# Fitting a helical minibinder to a mycobacterial DUF732 protein

The surface covered by the binder was a largely helical face of a DUF732 domain-containing protein from Mycobacteriaceae: a hydrophobic strip bordered by polar and charged side chains. The starting 94-residue minibinder lay across it using its third, fourth and fifth helices.

Target sequence: MRKTLTAIALLCLATPWSANAEPSKEDRVKAAFQDAGIPATEHHPAMLAFAVCLQRKAATHDAVVASLRSGDLKTFTKDQVESVVTISEQIWCPATDLK

Starting binder: MSEKKIEKLVKKALKSPEARRELFEILKGASPEEKKKMIKVADKVLNDINSKPALILLAIMLTIARLDEQPPEIKKRLLKAIEEEEKELNEQLN

Predicted complex (target, then binder):
């Protein structure tokens, strides 16, 4: 009986060590969107953040919010779109690239 | 264009500048409905691959699909930003 419990414990310990792993920008953006109550879309969170950053190189924060509200995120509330853009800016976008 | 053809072209565009140019021209000239279809297929394919080049390609495609909706000054800046990101994509091919 004790030997069978040991075998089960060994299977549970098969996970890799990750003590030095820091969350990626992808993981941080995904978590921040979830914490802000952002609905799941067909787009991966990191792709949406990167697309925001690409557009923010060319346009202001408010212009990007307006563009997303009229297009890809038209089913989202204003506050949800604002959160998408703000979170993307804070976590994904390099500060030097923002218009 | 069929979903299978879109998927094949998207996968080629990830590794081939020539296929990528073809993909971008088709996307730019597509009707609004066809643009949505192409983006939906590309999103599924490129998210399944889940790599930095796939992420870059998908973000560029999303931006190209909305390019004609932008004021001329914003469109010009977006084209420059797309060019910069495509350089990053090409560097990742090696």
């Amino acid at each position: 009986m004790r030997k069978t419990l040991t075998a089960i414990a060994l299977l549970c310990l098969a996970t890799p060590w990750s003590a030095n792993a820091e969350p990626s920008k992808e993981d941080r953006v995904k978590a921040a969107f979830q914490d802000a109550g952002i609905p799941a879309t067909e787009h991966h969170p990191a792709m949406l953040a990167f697309a925001v950053c690409l557009q923010r190189k060319a346009a202001t924060h408010d212009a990007v919010v307006a563009s997303l509200r009229s297009g890809d995120l038209k089913t989202f509330t204003k506050d949800q779109v604002e959160s998408v853009v703000t979170i993307s800016e804070q976590i994904w976008c390099p500060a030097t690239d923002l218009k | 264009m069929s979903e299978k053809k879109i998927e094949k072209l998207v996968k080629k565009a990830l590794k081939s500048p020539e296929a990528r140019r073809e993909l971008f021209e088709i996307l730019k000239g597509a009707s609004p409905e066809e643009k949505k279809k192409m983006i939906k297929v590309a999103d599924k394919v490129l998210n399944d691959i889940n790599s930095k080049p796939a992420l870059i390609l998908l973000a560029i495609m999303l931006t190209i699909a909305r390019l004609d909706e932008q004021p001329p000054e914003i469109k010009k800046r977006l084209l420059k930003a797309i060019e910069e990101e495509e350089k990053e994509l090409n560097e990742q091919l090696n």

All structures and outcomes here were computed rather than measured, with changes in binding inferred from how a structure prediction model rated each interface. Every variant was made from, and compared with, the best design up to that point, called the parent.

## 1. Asn47 to His and Ala59 to Leu

Binder Asn47, in helix 3, only grazed target Glu42 and His44, while Ala59, in helix 4, sat against target Phe50 and Ala51. The pair of substitutions was strongly disfavored by the calculation and was dropped. The model could no longer place the binder reliably. Leucine may have been too large for the space alanine occupied, although the histidine could also have contributed.

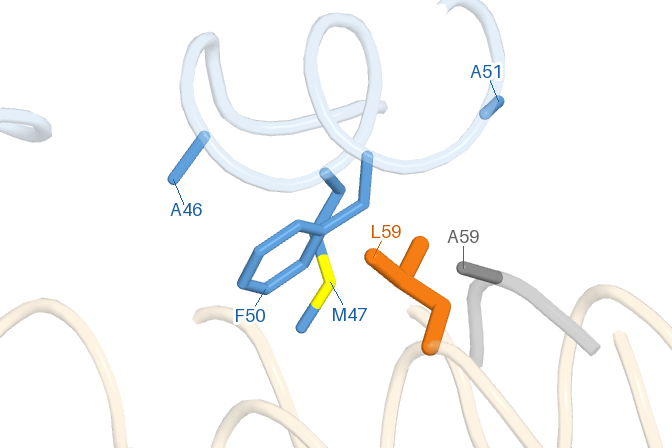
Ala59 to Leu near target Met47, Phe50 and Ala51, with the old side chain in gray, the new one in orange and target residues in blue. In every panel, a dashed line is a polar contact in that particular model; a bond that most other predictions lack is treated as absent in the text.

## 2. Ile60 to Leu and Arg77 to Ala

Ile60, in helix 4, brushed target Leu54. Arg77, in helix 5, hydrogen-bonded to the backbone of target Ala58 and lay against that residue and the like-charged Lys99. This variant was a poorer predicted binder, so the parent stayed. Its docking was uncertain, perhaps because alanine could not replace the arginine's hydrogen bond.

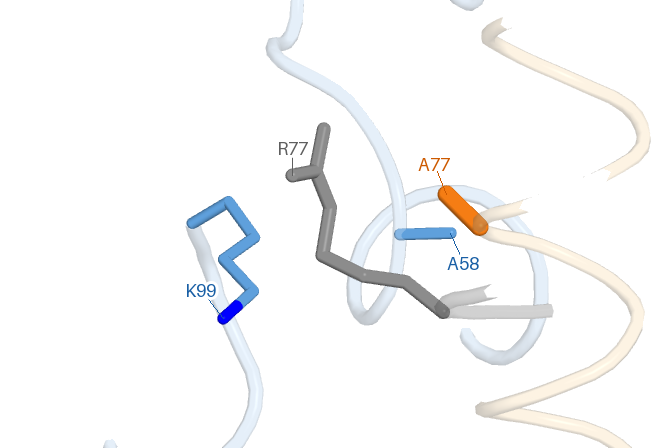
Arg77 to Ala beside target Ala58 and Lys99.

## 3. Leu55 to Met, Arg77 to Ile, Ile82 to Ala and Glu85 to Leu

Leu55, in helix 4, nestled among target Ala46, Met47 and Trp92. In helix 5, Arg77 held the target Ala58 backbone, Ile82 skimmed target Leu54, and Glu85 touched target Phe50 while forming a salt bridge with Lys57. Together the substitutions were predicted to be highly deleterious, and none was kept. With no dependable model of the complex, the loss could not be traced to any one of them.

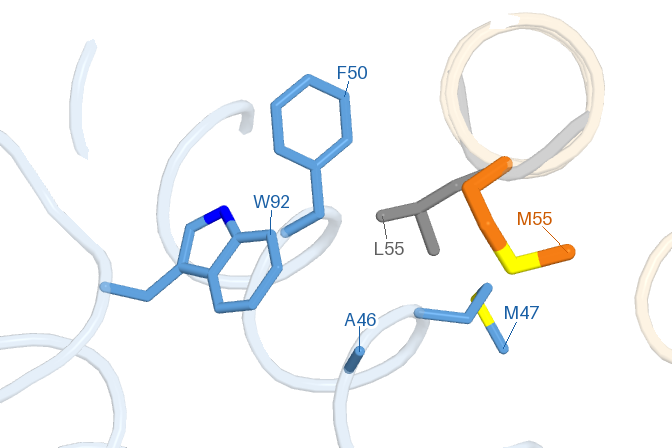
Leu55 to Met among target Ala46, Met47, Phe50 and Trp92, with the variant superposed on the parent's pose.

## 4. Arg77 to Lys and Glu85 to Ile

These substitutions replaced the binder's partners for the target's Ala58 backbone and Lys57 side chain. The calculation disfavored the variant, leaving the parent in place. Again the binding mode was unresolved. Lysine preserved the charge but may have lacked arginine's reach and hydrogen-bonding geometry, and isoleucine could not form a salt bridge.

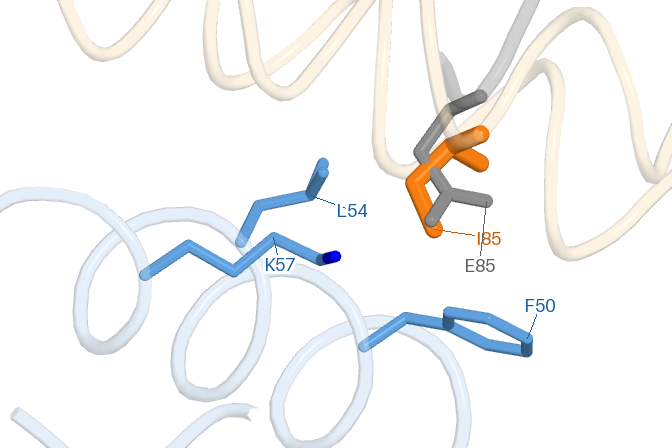
Glu85 to Ile near target Phe50, Leu54 and Lys57.

## 5. Ile82 to Glu

Binder Ile82 made only glancing contact with target Leu54. Glutamate here was predicted to be severely deleterious and was discarded. No trustworthy docking emerged, and so light a contact hardly explained the loss. The isoleucine may have supported the binder's own hydrophobic core, where a charge would be costly.

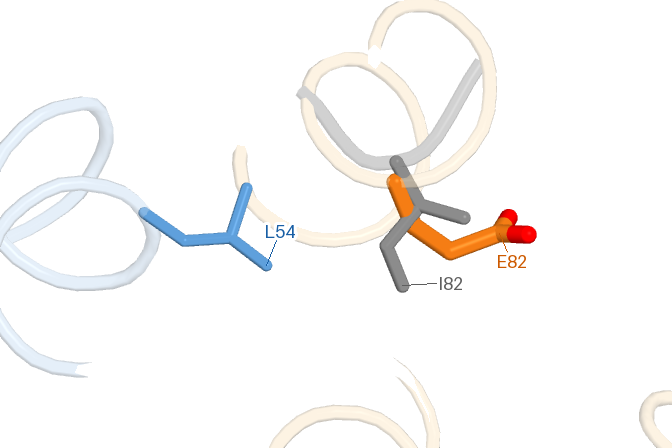
Ile82 to Glu beside target Leu54.

## 6. Arg77 to Ala

Here the binder arginine that bonded to the target Ala58 backbone was replaced alone. The result was a poorer predicted binder, and the starting design remained the parent. The complex was again ill-defined, showing that this substitution was sufficient for a setback like that of variant 2. The hydrogen bond and packing apparently outweighed any repulsion from target Lys99.

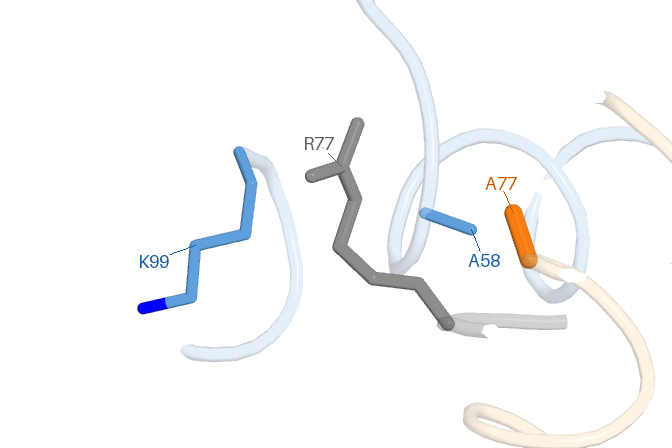
The single substitution Arg77 to Ala, with target Ala58 and Lys99.

## 7. Asp43 to Glu

Binder Asp43, in helix 3, leaned on target His43 and hydrogen-bonded to it. Lengthening it to glutamate was predicted to be beneficial, and this variant became the parent. Glu43 kept both interactions and added a hydrogen bond to the backbone of target His44, while binder Leu62 picked up target Ala51. The extra methylene probably let the carboxylate reach farther along the histidine loop.

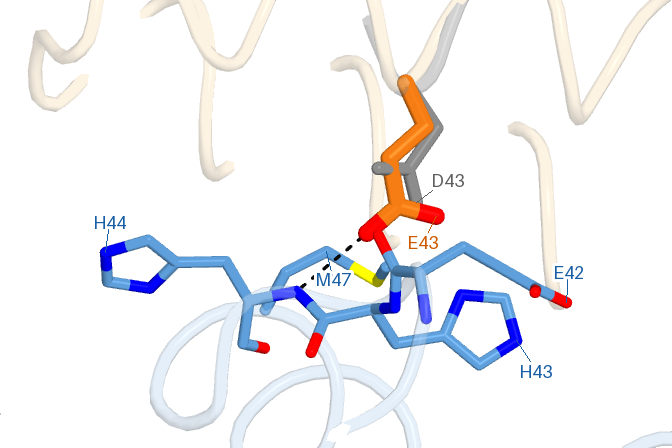
Asp43 to Glu beside target Glu42, His43, His44 and Met47.

## 8. Ile56 to Val and Leu62 to Phe

Both positions lay in helix 4, Ile56 against target Phe50 and Leu62 against target His43, Met47 and Ala51. The calculation strongly favored the pair, which was carried forward. Val56 still met Phe50, and Phe62 kept the leucine's partners while extending to target Asp72. Binder Ala59 gained target Met47, although Leu55 lost Phe50 and Glu84 lost its salt bridge to target Lys57. The ring plausibly filled its site more completely, but the smaller valine may also have helped the helix settle.

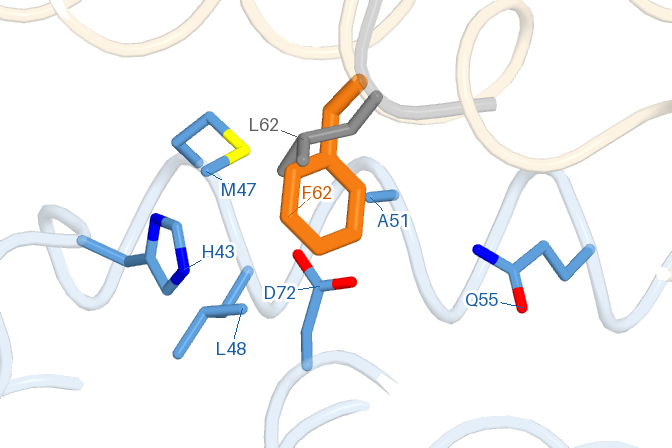
Leu62 to Phe among target His43, Met47, Ala51 and Asp72.

## 9. Val56 to Phe and Arg66 to Tyr

Val56 rested on target Phe50. Farther along helix 4, Arg66 hydrogen-bonded to target Ser67 and formed a salt bridge with Asp72. This was a much poorer predicted binder and was set aside. Tyr66 offered a hydrogen bond to Asp72, but neither charge pairing nor bonds to Ser67. Phe56 gained no new partner, and binder Leu55 lost target Trp92. Both the missing charge and crowding near Phe50 were plausible causes.

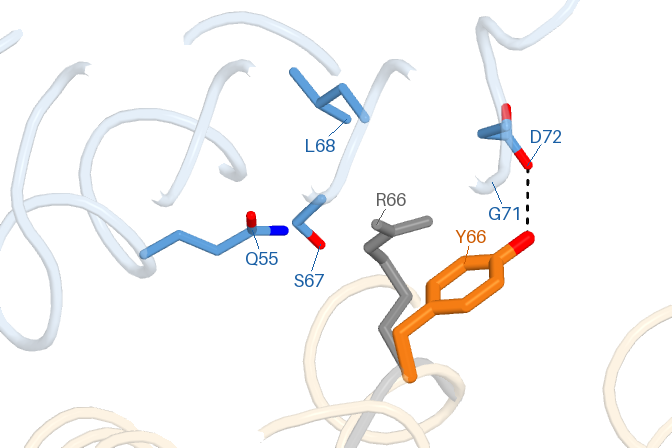
Arg66 to Tyr near target Gln55, Ser67, Leu68 and Asp72.

## 10. Leu58 to Phe and Ile74 to Val

Binder Leu58, in helix 4, contacted target Met47, and Ile74, in helix 5, contacted target Ala59. Favored by the calculation, the variant took over as parent. Phe58 stayed on Met47, and Val74 touched target Ala58 as well as Ala59. Binder Glu43 and Asn47 made hydrogen bonds to target His44, while binder Ala59 and Phe62 left Met47 and Phe62 also left His43. The benefit may have come from a small reseating of the whole binder.

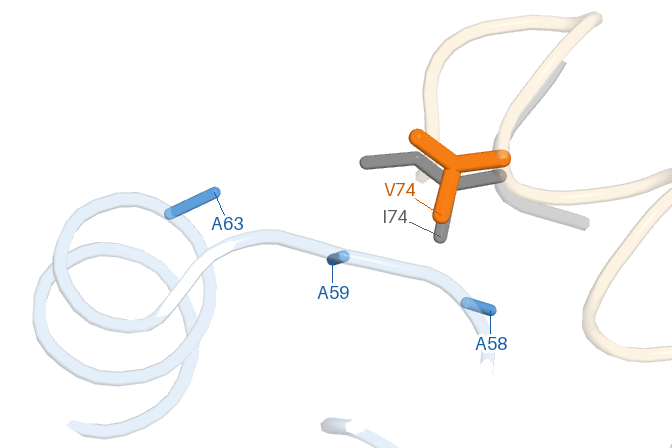
Ile74 to Val near target Ala58, Ala59 and Ala63.

## 11. Leu78 to Glu

Leu78, in helix 5, lay across target Gln55 and Ala58. The substitution was predicted to be deleterious, and leucine was retained. Glu78 touched only Ala58, and binder Thr63 lost its hydrogen bond to Gln55. A carboxylate with no positive partner was probably a poor replacement for nonpolar packing.

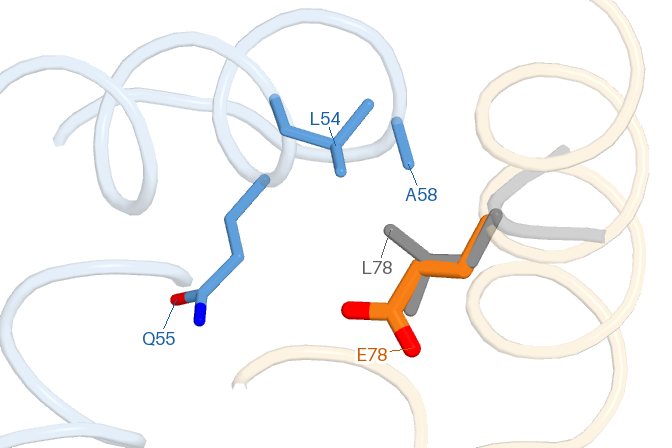
Leu78 to Glu beside target Leu54, Gln55 and Ala58.

## 12. Lys12 to Glu, Leu79 to Glu, Ala81 to Val and Glu85 to Thr

Lys12, in helix 1, and Leu79, in helix 5, had no consistent contact with the target. Ala81 touched target Lys57, with which Glu85 formed a salt bridge. The combination made a better predicted binder and was adopted. Val81 kept Lys57, and Val81, Thr85 and binder Ala59 all gained target Leu54, while the new glutamates stayed out of the interface. Salt bridges to Lys57 from both Glu84 and Glu85 were lost, suggesting that covering Leu54 was worth more, though no substitution was tested alone.

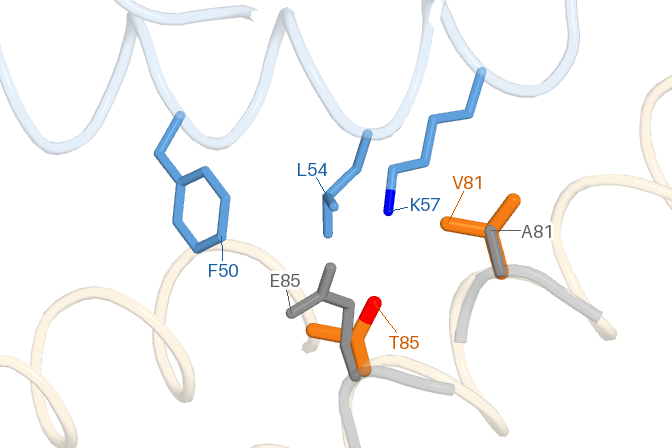
Ala81 to Val and Glu85 to Thr near target Phe50, Leu54 and Lys57.

## 13. Glu43 to Asp, Leu55 to Tyr, Phe62 to Trp and Val74 to Tyr

Glu43 bonded to the target's histidine loop, and Leu55 lay among target Ala46, Met47, Phe50 and Trp92. Phe62 met target Ala51, Leu68 and Asp72, and Val74 met target Ala59. The calculation disfavored this set, so the parent was unchanged. Tyr55, Trp62 and Tyr74 formed new hydrogen bonds to target Glu26, Asp72 and Gln55, respectively. However, Asp43 lost the bond to target His43 and the contact with Met47, and binder Arg66 lost its bond to Gln55. The larger rings may have added contacts at the expense of overall fit.

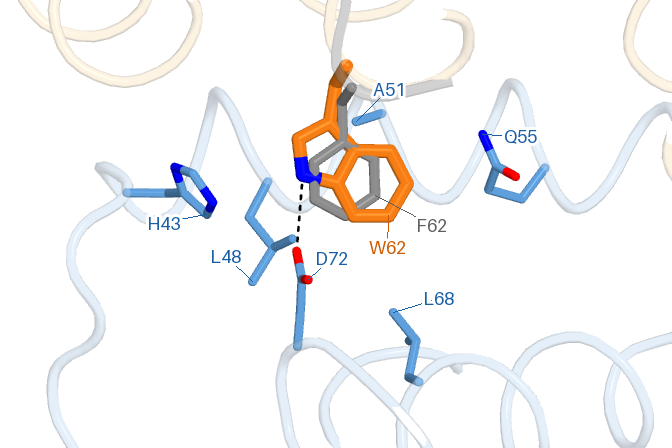
Phe62 to Trp among target Ala51, Gln55, Leu68 and Asp72.

## 14. Ala59 to Val and Val81 to Tyr

Binder Ala59 faced target Phe50, Ala51 and Leu54, and Val81 faced Leu54 and Lys57. Enlarging both was predicted to be deleterious, and neither substitution was kept. Each retained its partners, with Tyr81 adding target Ala58 and binder Thr63 gaining Leu54. Yet binder Glu43, Val56 and Thr85 lost target Met47, Phe50 and Leu54, respectively, as though the added bulk had propped the surfaces apart.

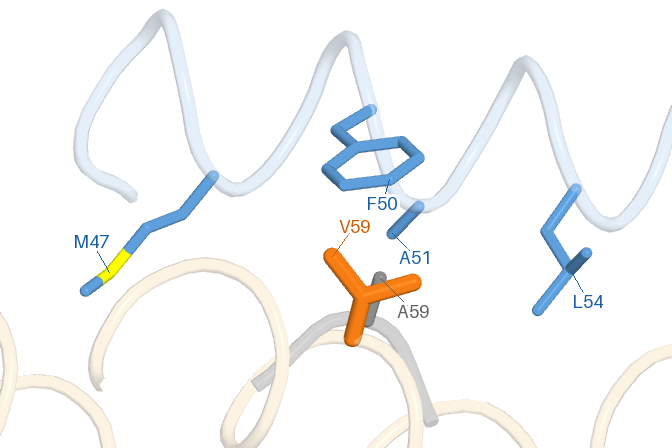
Ala59 to Val against target Met47, Phe50, Ala51 and Leu54.

## 15. Phe58 to Leu and Ala59 to Gly

Binder Phe58 covered target Met47, next to Ala59 on target Phe50, Ala51 and Leu54. Shrinking both gave a poorer predicted binder, and the parent stood. Leu58 still reached Met47, but Gly59 scarcely met the target. Binder Phe62 regained target His43 and Met47, while Glu43 and Asn47 lost Met47 and Leu55 lost Phe50. Glycine probably left a cavity and may have loosened the helix, although giving up the ring could also have mattered.

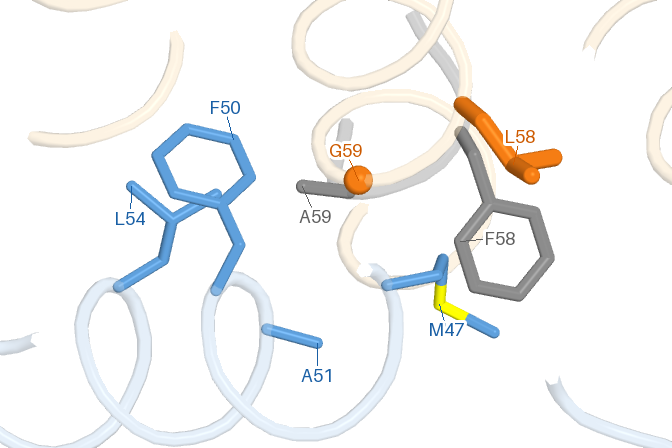
Ala59 to Gly and Phe58 to Leu near target Met47, Phe50, Ala51 and Leu54.

## 16. Glu43 to Gln, Asn47 to Thr, Phe62 to Asn and Gln70 to Leu

Glu43 and Asn47 hydrogen-bonded to the target's histidine loop and touched Met47. Phe62 contacted target Ala51, Leu68 and Asp72, and Gln70, in a binder loop, bonded to target Ser67. The variant was heavily disfavored by the calculation and went no further. Gln43 bonded to the loop's backbone but no longer to His43, while Thr47 and Leu70 lost their hydrogen bonds. Asn62 bonded to Asp72 but gave up Leu68, and binder Ala59 and Thr63 lost target Ala51 and Gln55, respectively. Polar anchoring and hydrophobic packing had probably weakened together.

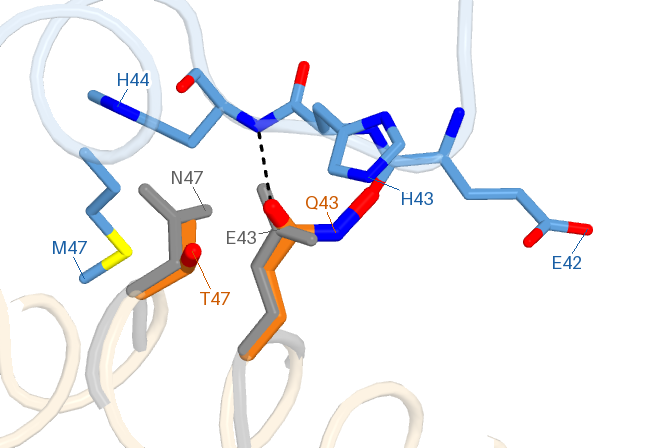
Glu43 to Gln and Asn47 to Thr near target Glu42, His43, His44 and Met47, with the parent superposed on the variant's pose.

## What the target asked of a binder

The best design was variant 12, which also carried the substitutions of variants 7, 8 and 10. It was a far better predicted binder than the starting design, with a confidently modelled interface.

Final binder: MSEKKIEKLVKEALKSPEARRELFEILKGASPEEKKKMIKVAEKVLNDINSKPALVLFAIMFTIARLDEQPPEVKKRLEKVIEETEKELNEQLN

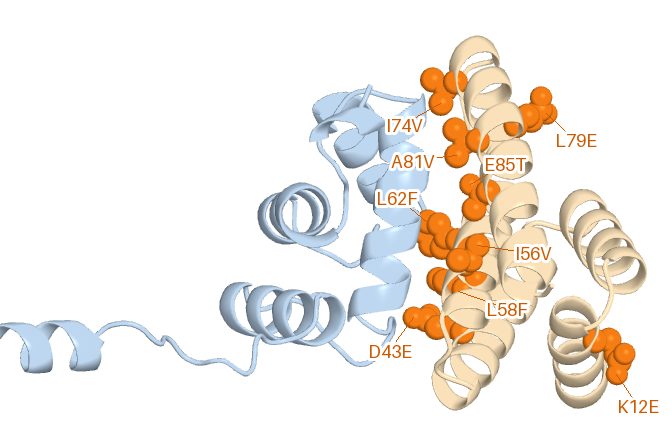
The final complex, with the target in pale blue, the binder in pale orange and side chains that differ from the start as orange spheres.

The predictions favored a close-fitting nonpolar helix 4 along target Met47, Phe50, Ala51 and Leu54. That meant leucine at binder position 55, valine at 56, alanine at 59, and phenylalanine at 58 and 62. In helix 5 they favored modest side chains, with Val81 and Thr85 over target Leu54, and Val74 and Leu78 around target Ala58.

At the rim, the preferred design used polar side chains with sufficient reach: binder Glu43 and Asn47 for the histidine loop, Thr63 for target Gln55, Arg66 for target Gln55, Ser67 and Asp72, Gln70 for Ser67, and Arg77 for the target Ala58 backbone. Salt bridges to target Lys57 appeared dispensable.

The clearest things to avoid, each disfavored as a single substitution, were glutamate at binder position 78 or 82 and alanine in place of Arg77. Variants that resized binder Ala59, or put large aromatics at 55, 56, 66, 74 or 81, were also poorer predicted binders, although those substitutions always came with others.